# Editing a nanobody against a DUF1858 protein

The target is the DUF1858 domain-containing protein from Desulfobacter.

Target sequence: MTDKSENSSSTGAIEPGMTVLDIVSTYSATQEVFKRWDDKAGECICCNALFEPLETVSEKYNLDLSALVQELKKAADNCRNRINP

Starting nanobody, numbered sequentially along the chain: QVQLQESGGGLVQAGGSLRLSCAASGTIVSLLLMGWYRQAPGKQREWVAGILDNGMELYADFVKGRFTISRDNAKNTVFLQMNSLKPEDTAVYYCNRLTSRTPRGLDPWGKGTQVTVSS

A model of the two together, with the target as the first chain:
């Protein structure tokens, strides 16, 4: 009975299960966060892990998932725009 | 219900260039996350490049620096400029919405456009 509005009524929170693509396509400002983290990853995250969940990204590149999520949330809050009809 | 038609493929020598086009029709083209995928014989379809609704360009690591994706919203068309082509770029190229690295048959795919790079 629960209506799923993942791309619909989700509150715009960033969750570790979301893919890089989900995040950057929903919150454009998050692109800059991933660019800054490329140095820590040693390669372009959006180029090599676009379709991977953040959890997988953090494991692959030995990144601090909590710090990454916090920076993404901050960027998403600044964006305020979602892809909506 | 977006209709996508790929064109611009052909035969080209290694080092050459091709420009692929993807004509889109439908009611929500401006909200699409668009990408190019390719499928070589015996391999799964793989992501090549993407363009987000805000214009951000994304590229698979293997094509970085050689290909450029772009979009002309007035023409509802997405392009892939392919330079410095290599024989390993030989594949059928498809456009579609960005959904996954190797999309399944959940969405209909067009016929694609054949790119053949001779050595």
């Amino acid at each position: 009975m629960t209506d799923k509005s993942e791309n619909s009524s989700s509150t715009g929170a960033i969750e570790p299960g979301m893919t890089v693509l989900d995040i950057v396509s929903t919150y454009s400002a998050t692109q800059e966060v991933f660019k800054r983290w490329d140095d820590k990853a040693g390669e372009c995250i959006c180029c090599n892990a676009l379709f991977e969940p953040l959890e997988t990204v953090s494991e692959k590149y030995n990144l601090d998932l909590s710090a990454l999520v916090q920076e993404l949330k901050k960027a998403a809050d600044n964006c305020r725009n979602r892809i909506n009809p | 219900q977006v209709q996508l038609q790929e064109s611009g493929g052909g035969l080209v020598q290694a080092g050459g260039s091709l420009r692929l086009s993807c004509a889109a029709s439908g009611t929500i083209v401006s909200l699409l996350l668009m990408g190019w995928y390719r499928q070589a014989p015996g391999k799964q379809r793989e992501w090549v490049a993407g363009i987000l609704d805000n214009g951000m360009e994304l590229y698979a690591d293997f094509v970085k620096g050689r290909f450029t994706i772009s979009r002309d919203n007035a023409k509802n068309t997405v392009f892939l400029q392919m330079n410095s082509l290599k024989p390993e770029d030989t594949a059928v190229y498809y456009c579609n919405r960005l959904t996954s690295r190797t999309p399944r048959g959940l969405d209909p795919w067009g016929k694609g456009t054949q790119v053949t790079v001779s050595s």

Every structure and every statement about binding here comes from computational prediction, not from measurement.

## Round 1: Tyr59Leu/Ser100Arg

With Tyr59Leu/Ser100Arg, the binder is predicted to hold the target more loosely. In the starting design, CDR2 Tyr59 only grazes target Cys47, and CDR3 Ser100 only grazes target Phe51. The variant has no reliable pose, so neither edit can be singled out. The starting design remains the parent, meaning the best design so far.

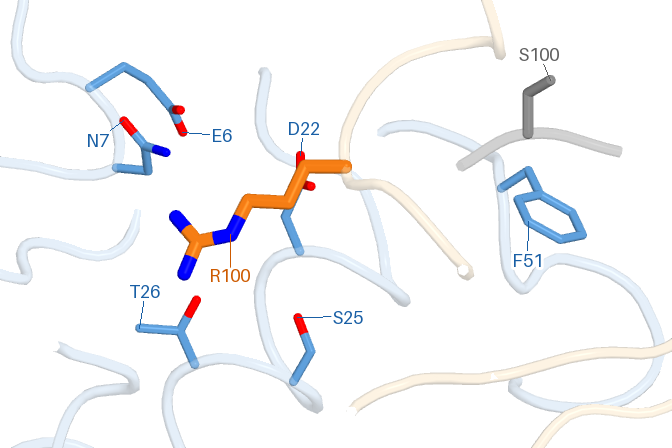
Ser100Arg laid onto the parent's pose near target Asp22, Ser25 and Phe51, with the old side chain gray, the new one orange and target residues blue. Here and below, any dashes link polar atoms that lie close in one sampled model; the text follows the consensus of the predictions, so the two can differ.

## Round 2: Leu31Phe/Leu33Tyr

After Leu31Phe/Leu33Tyr, predicted affinity falls sharply. Of these CDR1 residues, Leu31 has no consistent contact, while Leu33 rests against target Ser25. Two aromatic rings may crowd the loop, but the variant's pose is too uncertain to show this. Both edits are dropped.

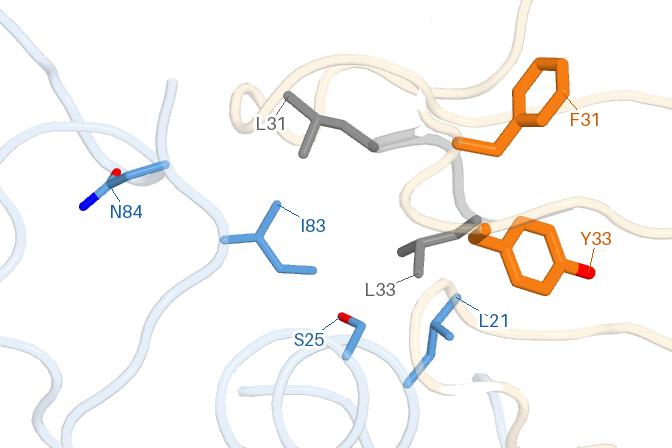
Leu31Phe/Leu33Tyr laid onto the parent's pose, with target Leu21, Ser25, Ile83 and Asn84.

## Round 3: Leu33Ala/Met56Leu

The modelled interface after Leu33Ala/Met56Leu is more stable. Ala33 gives up the contact with target Ser25. In CDR2, Met56 lay against target Gln31, and Leu56 keeps that contact while adding target Val24. A branched hydrocarbon suits a valine neighbor, though the smaller residue at 33 could also contribute. This variant becomes the parent.

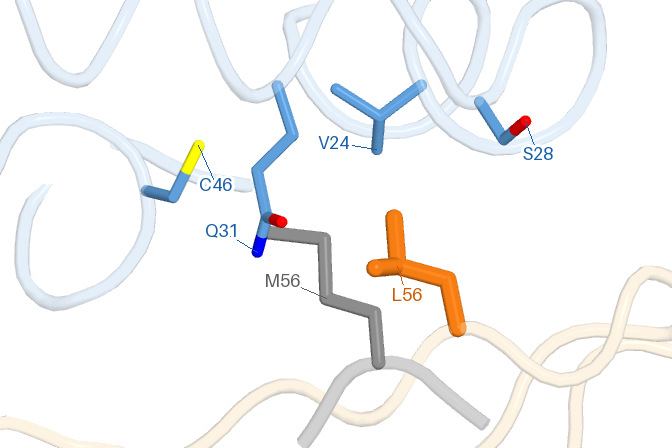
Met56Leu among target Val24, Ser28, Gln31 and Cys46.

## Round 4: Leu56Ile

With Leu56Ile in place, the binder is expected to bind about as before. Isoleucine keeps target Gln31 but trades Val24 for Ser28 along the same helix. Elsewhere, binder Arg101 loses its hydrogen bond to the backbone of target Asn48. The site seems to accept either isomer, and the parent keeps Leu56.

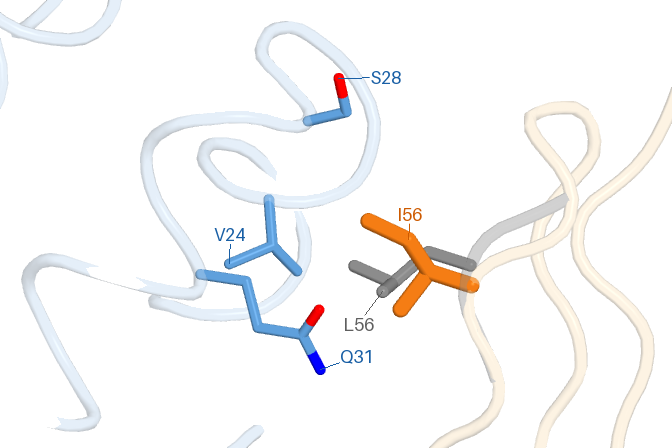
Leu56Ile beside target Val24, Ser28 and Gln31.

## Round 5: Leu98Tyr

Leu98Tyr brings a steep drop in computed affinity. Leu98, in CDR3, sits against target Leu21 and Phe51, a hydrophobic pair well matched to leucine. Tyrosine yields no dependable pose, perhaps because its larger, rigid ring fits this patch poorly. Leu98 stays.

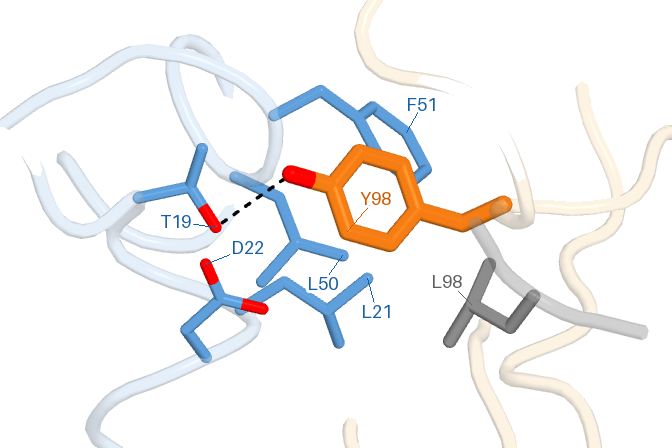
Leu98Tyr with target Thr19, Leu21, Asp22, Leu50 and Phe51.

## Round 6: Leu98Asp/Ser100Asp

After Leu98Asp/Ser100Asp, the interface is predicted to be much less stable. The parent's Leu98 covers target Leu21 and Phe51, and Ser100 brushes Phe51, but the variant cannot be placed with confidence. Burying carboxylates against nonpolar side chains would cost them their hydration, a plausible penalty for either edit. Neither is kept.

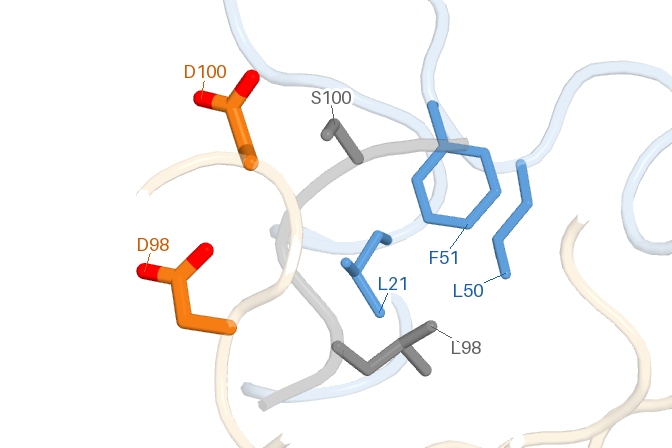
Leu98Asp/Ser100Asp laid onto the parent's pose, with target Leu21, Leu50 and Phe51.

## Round 7: Leu98Phe

Once it carries Leu98Phe, the binder is predicted to bind far more loosely. The ring still meets target Leu21 but exchanges Phe51 for Leu50. Binder Leu52 also loses target Val24, and binder Arg101 loses its bond to the target's Asn48 backbone. Phenylalanine lacks tyrosine's hydroxyl and still fares badly, suggesting that shape matters here as well as hydrophobicity. The parent stands.

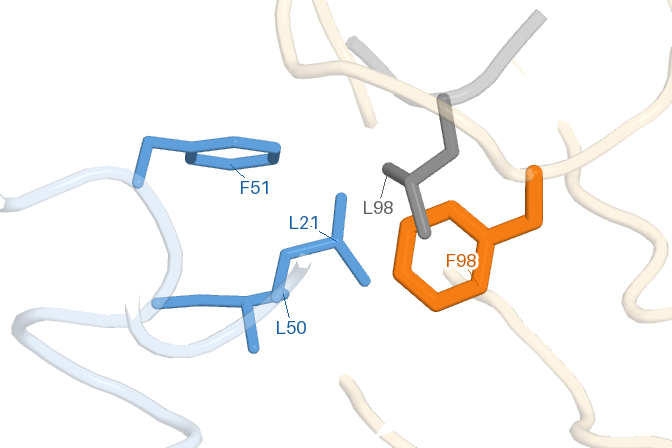
Leu98Phe against target Leu21, Leu50 and Phe51.

## Round 8: Leu52Ile/Glu57Ile

With Leu52Ile/Glu57Ile, affinity is expected to decrease. In CDR2, Leu52 spans target Val24 and Ser25, whereas Ile52 reaches only Ser25. Position 57 makes no lasting contact in either form, and the bond from binder Arg101 to target Asn48 disappears. Branching nearer the backbone may cost position 52 its hydrophobic partner, but the two edits are not separated. Both are discarded.

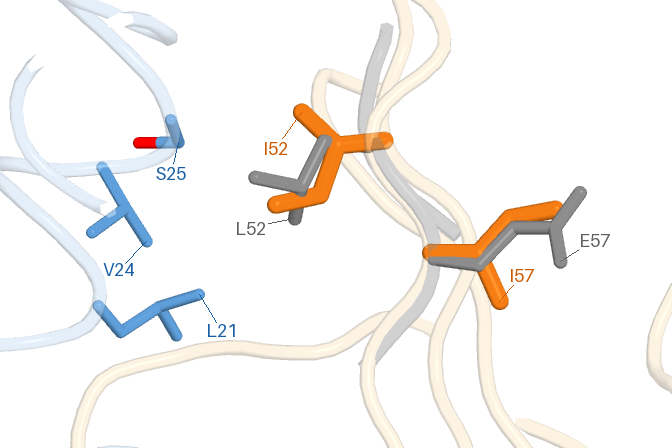
Leu52Ile/Glu57Ile, with target Leu21, Val24 and Ser25.

## Round 9: Leu52Asn/Leu56Val

The computed interface after Leu52Asn/Leu56Val is far less stable. Both parent leucines touch target Val24, with Leu52 also on Ser25 and Leu56 on Gln31. Making one polar and the other shorter may strip the nonpolar cover from Val24, although no trustworthy pose confirms this. The leucines stay.

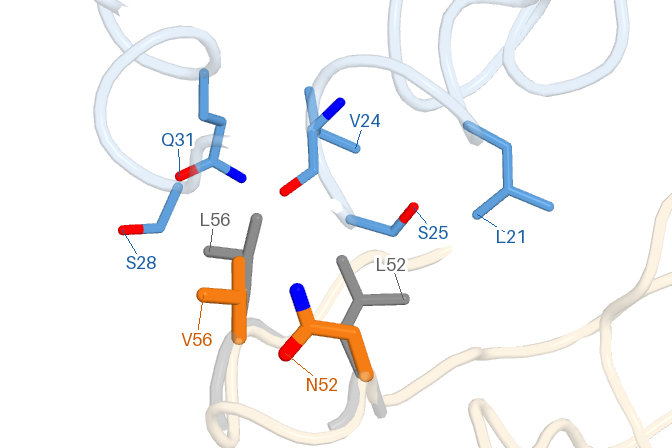
Leu52Asn/Leu56Val laid onto the parent's pose, with target Val24, Ser25, Ser28 and Gln31.

## Round 10: Leu56Arg

With Leu56Arg, the binder is modelled as binding much more weakly. Arginine retains target Gln31, loses Val24 and forms a salt bridge with Glu32, but it also approaches the target's positively charged Lys35. The pose shifts: binder Leu52 gains target Gln31, while binder Leu98 leaves target Phe51. The salt bridge apparently cannot repay the repulsion and lost packing, and the edit is dropped.

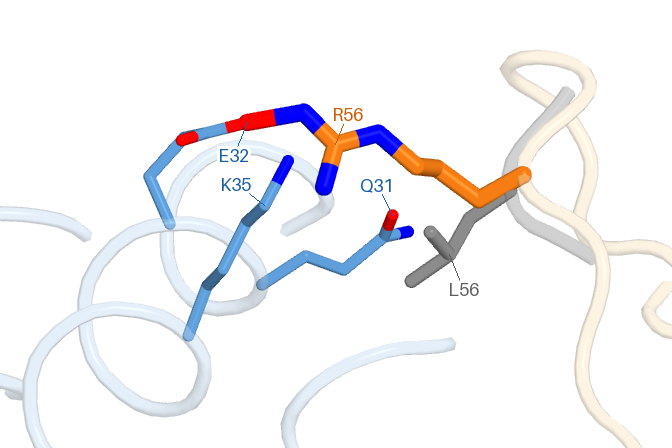
Leu56Arg near target Gln31, Glu32 and Lys35, with the old binder laid onto the new pose.

## Round 11: Thr102Gly

Thr102Gly raises the predicted affinity. Thr102, in CDR3, has no regular contact, and glycine merely skims target Phe51. The larger changes are nearby. Binder Ser100 now lies against target Thr19 and hydrogen-bonds to both Thr19 and Asp22, while binder Arg101 gives up target Phe51 and the Asn48 backbone. Glycine allows backbone angles that threonine disfavors, which may let the loop bring the serine hydroxyl to these polar partners. This variant is the new parent.

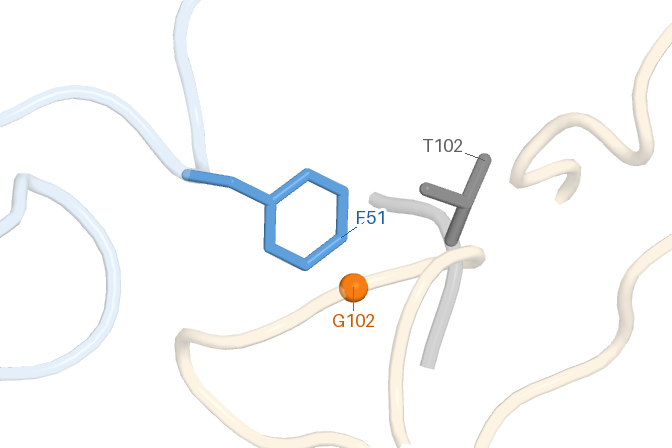
Thr102Gly near target Phe51, with the old binder laid onto the new pose.

## Round 12: Ser100Phe/Gly102Ala

After Ser100Phe/Gly102Ala, the modelled interface is much less stable. Phe100 lies against target Thr19 and Asp22 but has no hydroxyl to make serine's hydrogen bonds. Ala102 loses the light touch on target Phe51, and binder Pro103 stops packing against that ring. Lost bonds and a stiffer loop could both matter. Neither edit is carried forward.

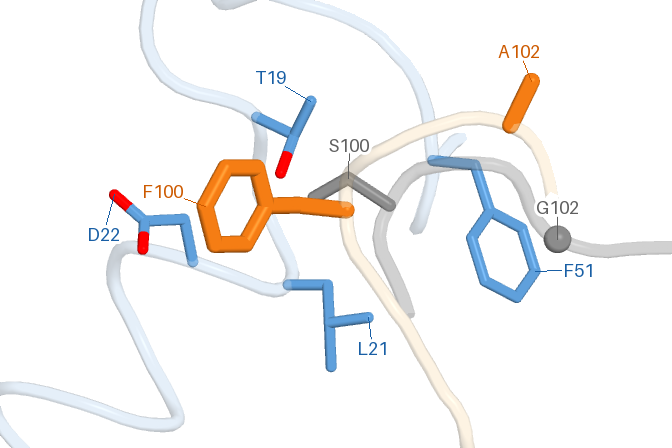
Ser100Phe/Gly102Ala with target Thr19, Leu21, Asp22 and Phe51.

## Round 13: Leu56Pro/Pro103Leu

With Leu56Pro/Pro103Leu, the binder is expected to hold the target far more loosely. Leu56 was seated on target Val24 and Gln31, whereas proline only grazes Ser28 and Gln31. In CDR3, Leu103 fails to keep proline's contact with target Phe51. Packing thins in two loops, and moving prolines may also reshape their backbones. The parent is unchanged.

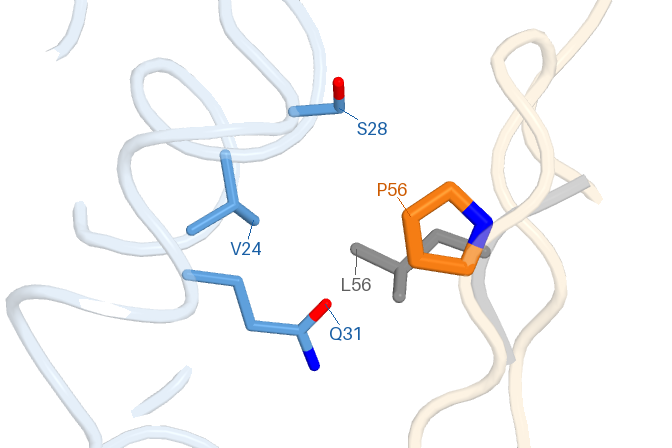
Leu56Pro beside target Val24, Ser28 and Gln31.

## Round 14: Ser30Arg/Gly102Asp

Following Ser30Arg/Gly102Asp, computed affinity decreases greatly. Position 30, in CDR1, makes no stable contact before or after. Asp102 loses glycine's faint contact with target Phe51, and binder Pro103 again leaves that ring. These small losses hardly explain so large a drop, though CDR3 may depend on glycine's flexibility. Both edits are set aside.

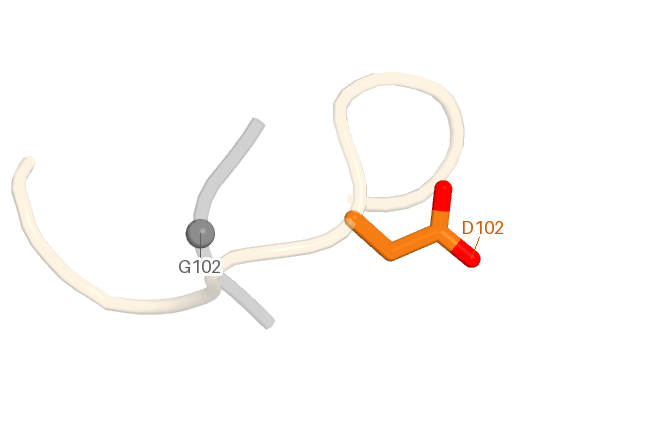
Gly102Asp, with the old binder laid onto the new pose and no target residue near enough to draw.

## Round 15: Ala33Asn/Leu56Ile

The interface after Ala33Asn/Leu56Ile is predicted to be more stable. Asn33 lightly touches target Ser25, where alanine had no steady contact. Ile56 again trades target Val24 for Ser28 and keeps Gln31. Binder Asn54 gains a hydrogen bond to the backbone of target Val24, while binder Pro103 loses target Phe51.

Leu56Ile alone made little difference in round 4, but on a different parent, so the gain cannot be assigned to Asn33. The new hydrogen bond may help. Both edits enter the parent.

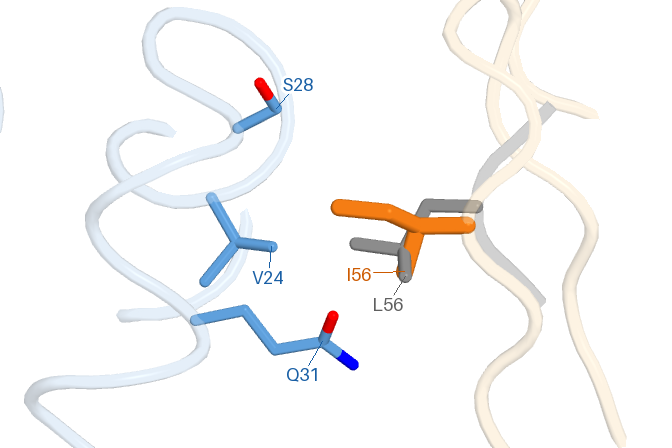
Leu56Ile alongside target Val24, Ser28 and Gln31.

## Round 16: Leu98Trp/Gly102Ile

Once Leu98Trp/Gly102Ile is introduced, the binder is predicted to bind much more loosely. In the parent, Leu98 meets target Leu21 and Phe51, with Gly102 at the edge of Phe51. The variant has no credible pose. Tryptophan may be too bulky, as the smaller aromatics suggest, and isoleucine may restrict the loop. Neither is retained.

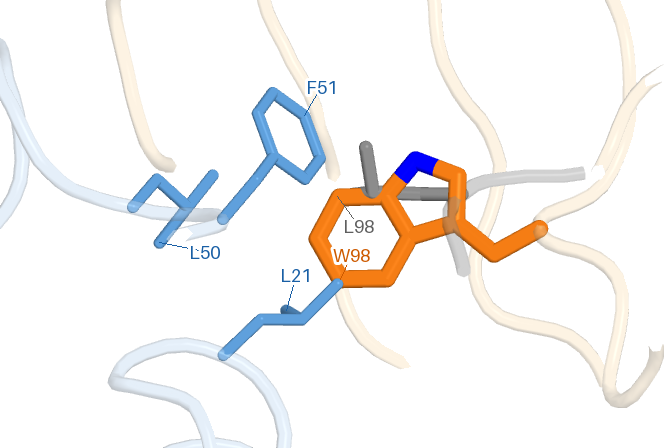
Leu98Trp laid onto the parent's pose, with target Leu21, Leu50 and Phe51.

## Round 17: Asn33Arg/Leu98Gly

With Asn33Arg/Leu98Gly, expected affinity falls a long way, and the pose is unresolved. Glycine removes the side chain that covered target Leu21 and Phe51. Arginine puts a long, charged group where asparagine just reached target Ser25. A cavity, crowding or both could be responsible. The parent stays.

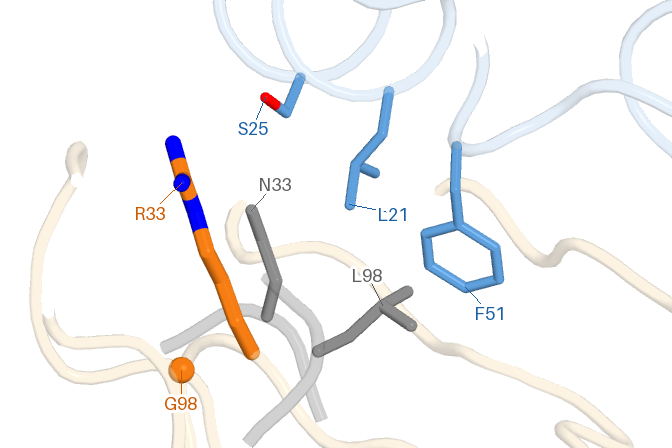
Asn33Arg/Leu98Gly laid onto the parent's pose, with target Leu21, Ser25 and Phe51.

## Round 18: Leu98Lys/Gly102Phe

The computed interface after Leu98Lys/Gly102Phe is far less stable, again without a reliable pose. Lysine would bring a charge to target Leu21 and Phe51, and phenylalanine would add bulk where glycine only skimmed Phe51. Their effects cannot be separated, and both are dropped.

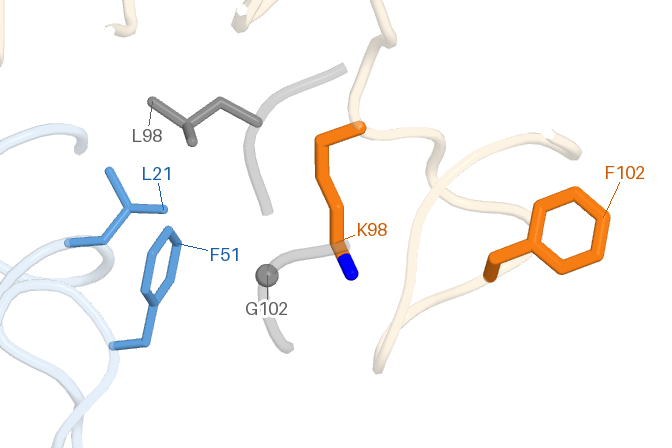
Leu98Lys/Gly102Phe laid onto the parent's pose, with target Leu21 and Phe51.

## The resulting design

The best design overall comes from round 15 and differs from the start by Leu33Asn/Met56Ile/Thr102Gly. Its interface is confidently modelled, and it is predicted to bind far better than the starting nanobody.

Final sequence: QVQLQESGGGLVQAGGSLRLSCAASGTIVSLLNMGWYRQAPGKQREWVAGILDNGIELYADFVKGRFTISRDNAKNTVFLQMNSLKPEDTAVYYCNRLTSRGPRGLDPWGKGTQVTVSS

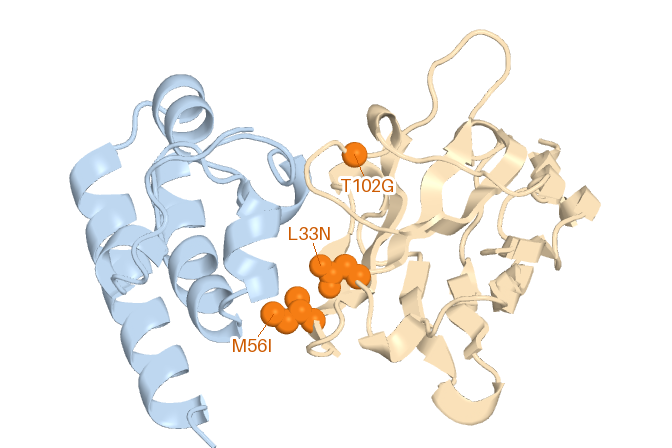
The final complex, with the target pale blue, the binder pale orange and side chains that differ from the start as orange spheres.

## What this target wants from a binder

The predictions favor leucine at binder position 98, against target Leu21 and Phe51. Aromatic replacements fare badly on their own, as do paired edits placing a charge or glycine there. Binder Trp47, in the framework, covers target Leu50 and Phe51, and binder Leu58 also meets Leu50. Framework Asp61 rests on target Asn48 and forms a backbone-to-backbone hydrogen bond with Cys47. These three binder positions were never varied.

Along the target helix, the models favor medium-sized aliphatic side chains: Leu52 on target Val24 and Ser25, and isoleucine or leucine at 56 beside target Gln31. Binder Asn54, also unvaried, adds a hydrogen bond to the target's Val24 backbone. Arginine at 56 is disfavored despite its salt bridge. At binder position 33, alanine and asparagine appear in the improved designs, though neither was tested alone.

In CDR3, the predictions favor a small hydrogen-bonding residue, Ser100, facing target Thr19 and Asp22, supported by Gly102. Every variant that replaced this glycine fared much worse, although each carried a second edit. Overall, they favor closely fitted nonpolar packing and a few well-placed hydrogen bonds, and disfavor added bulk or charge at these sites.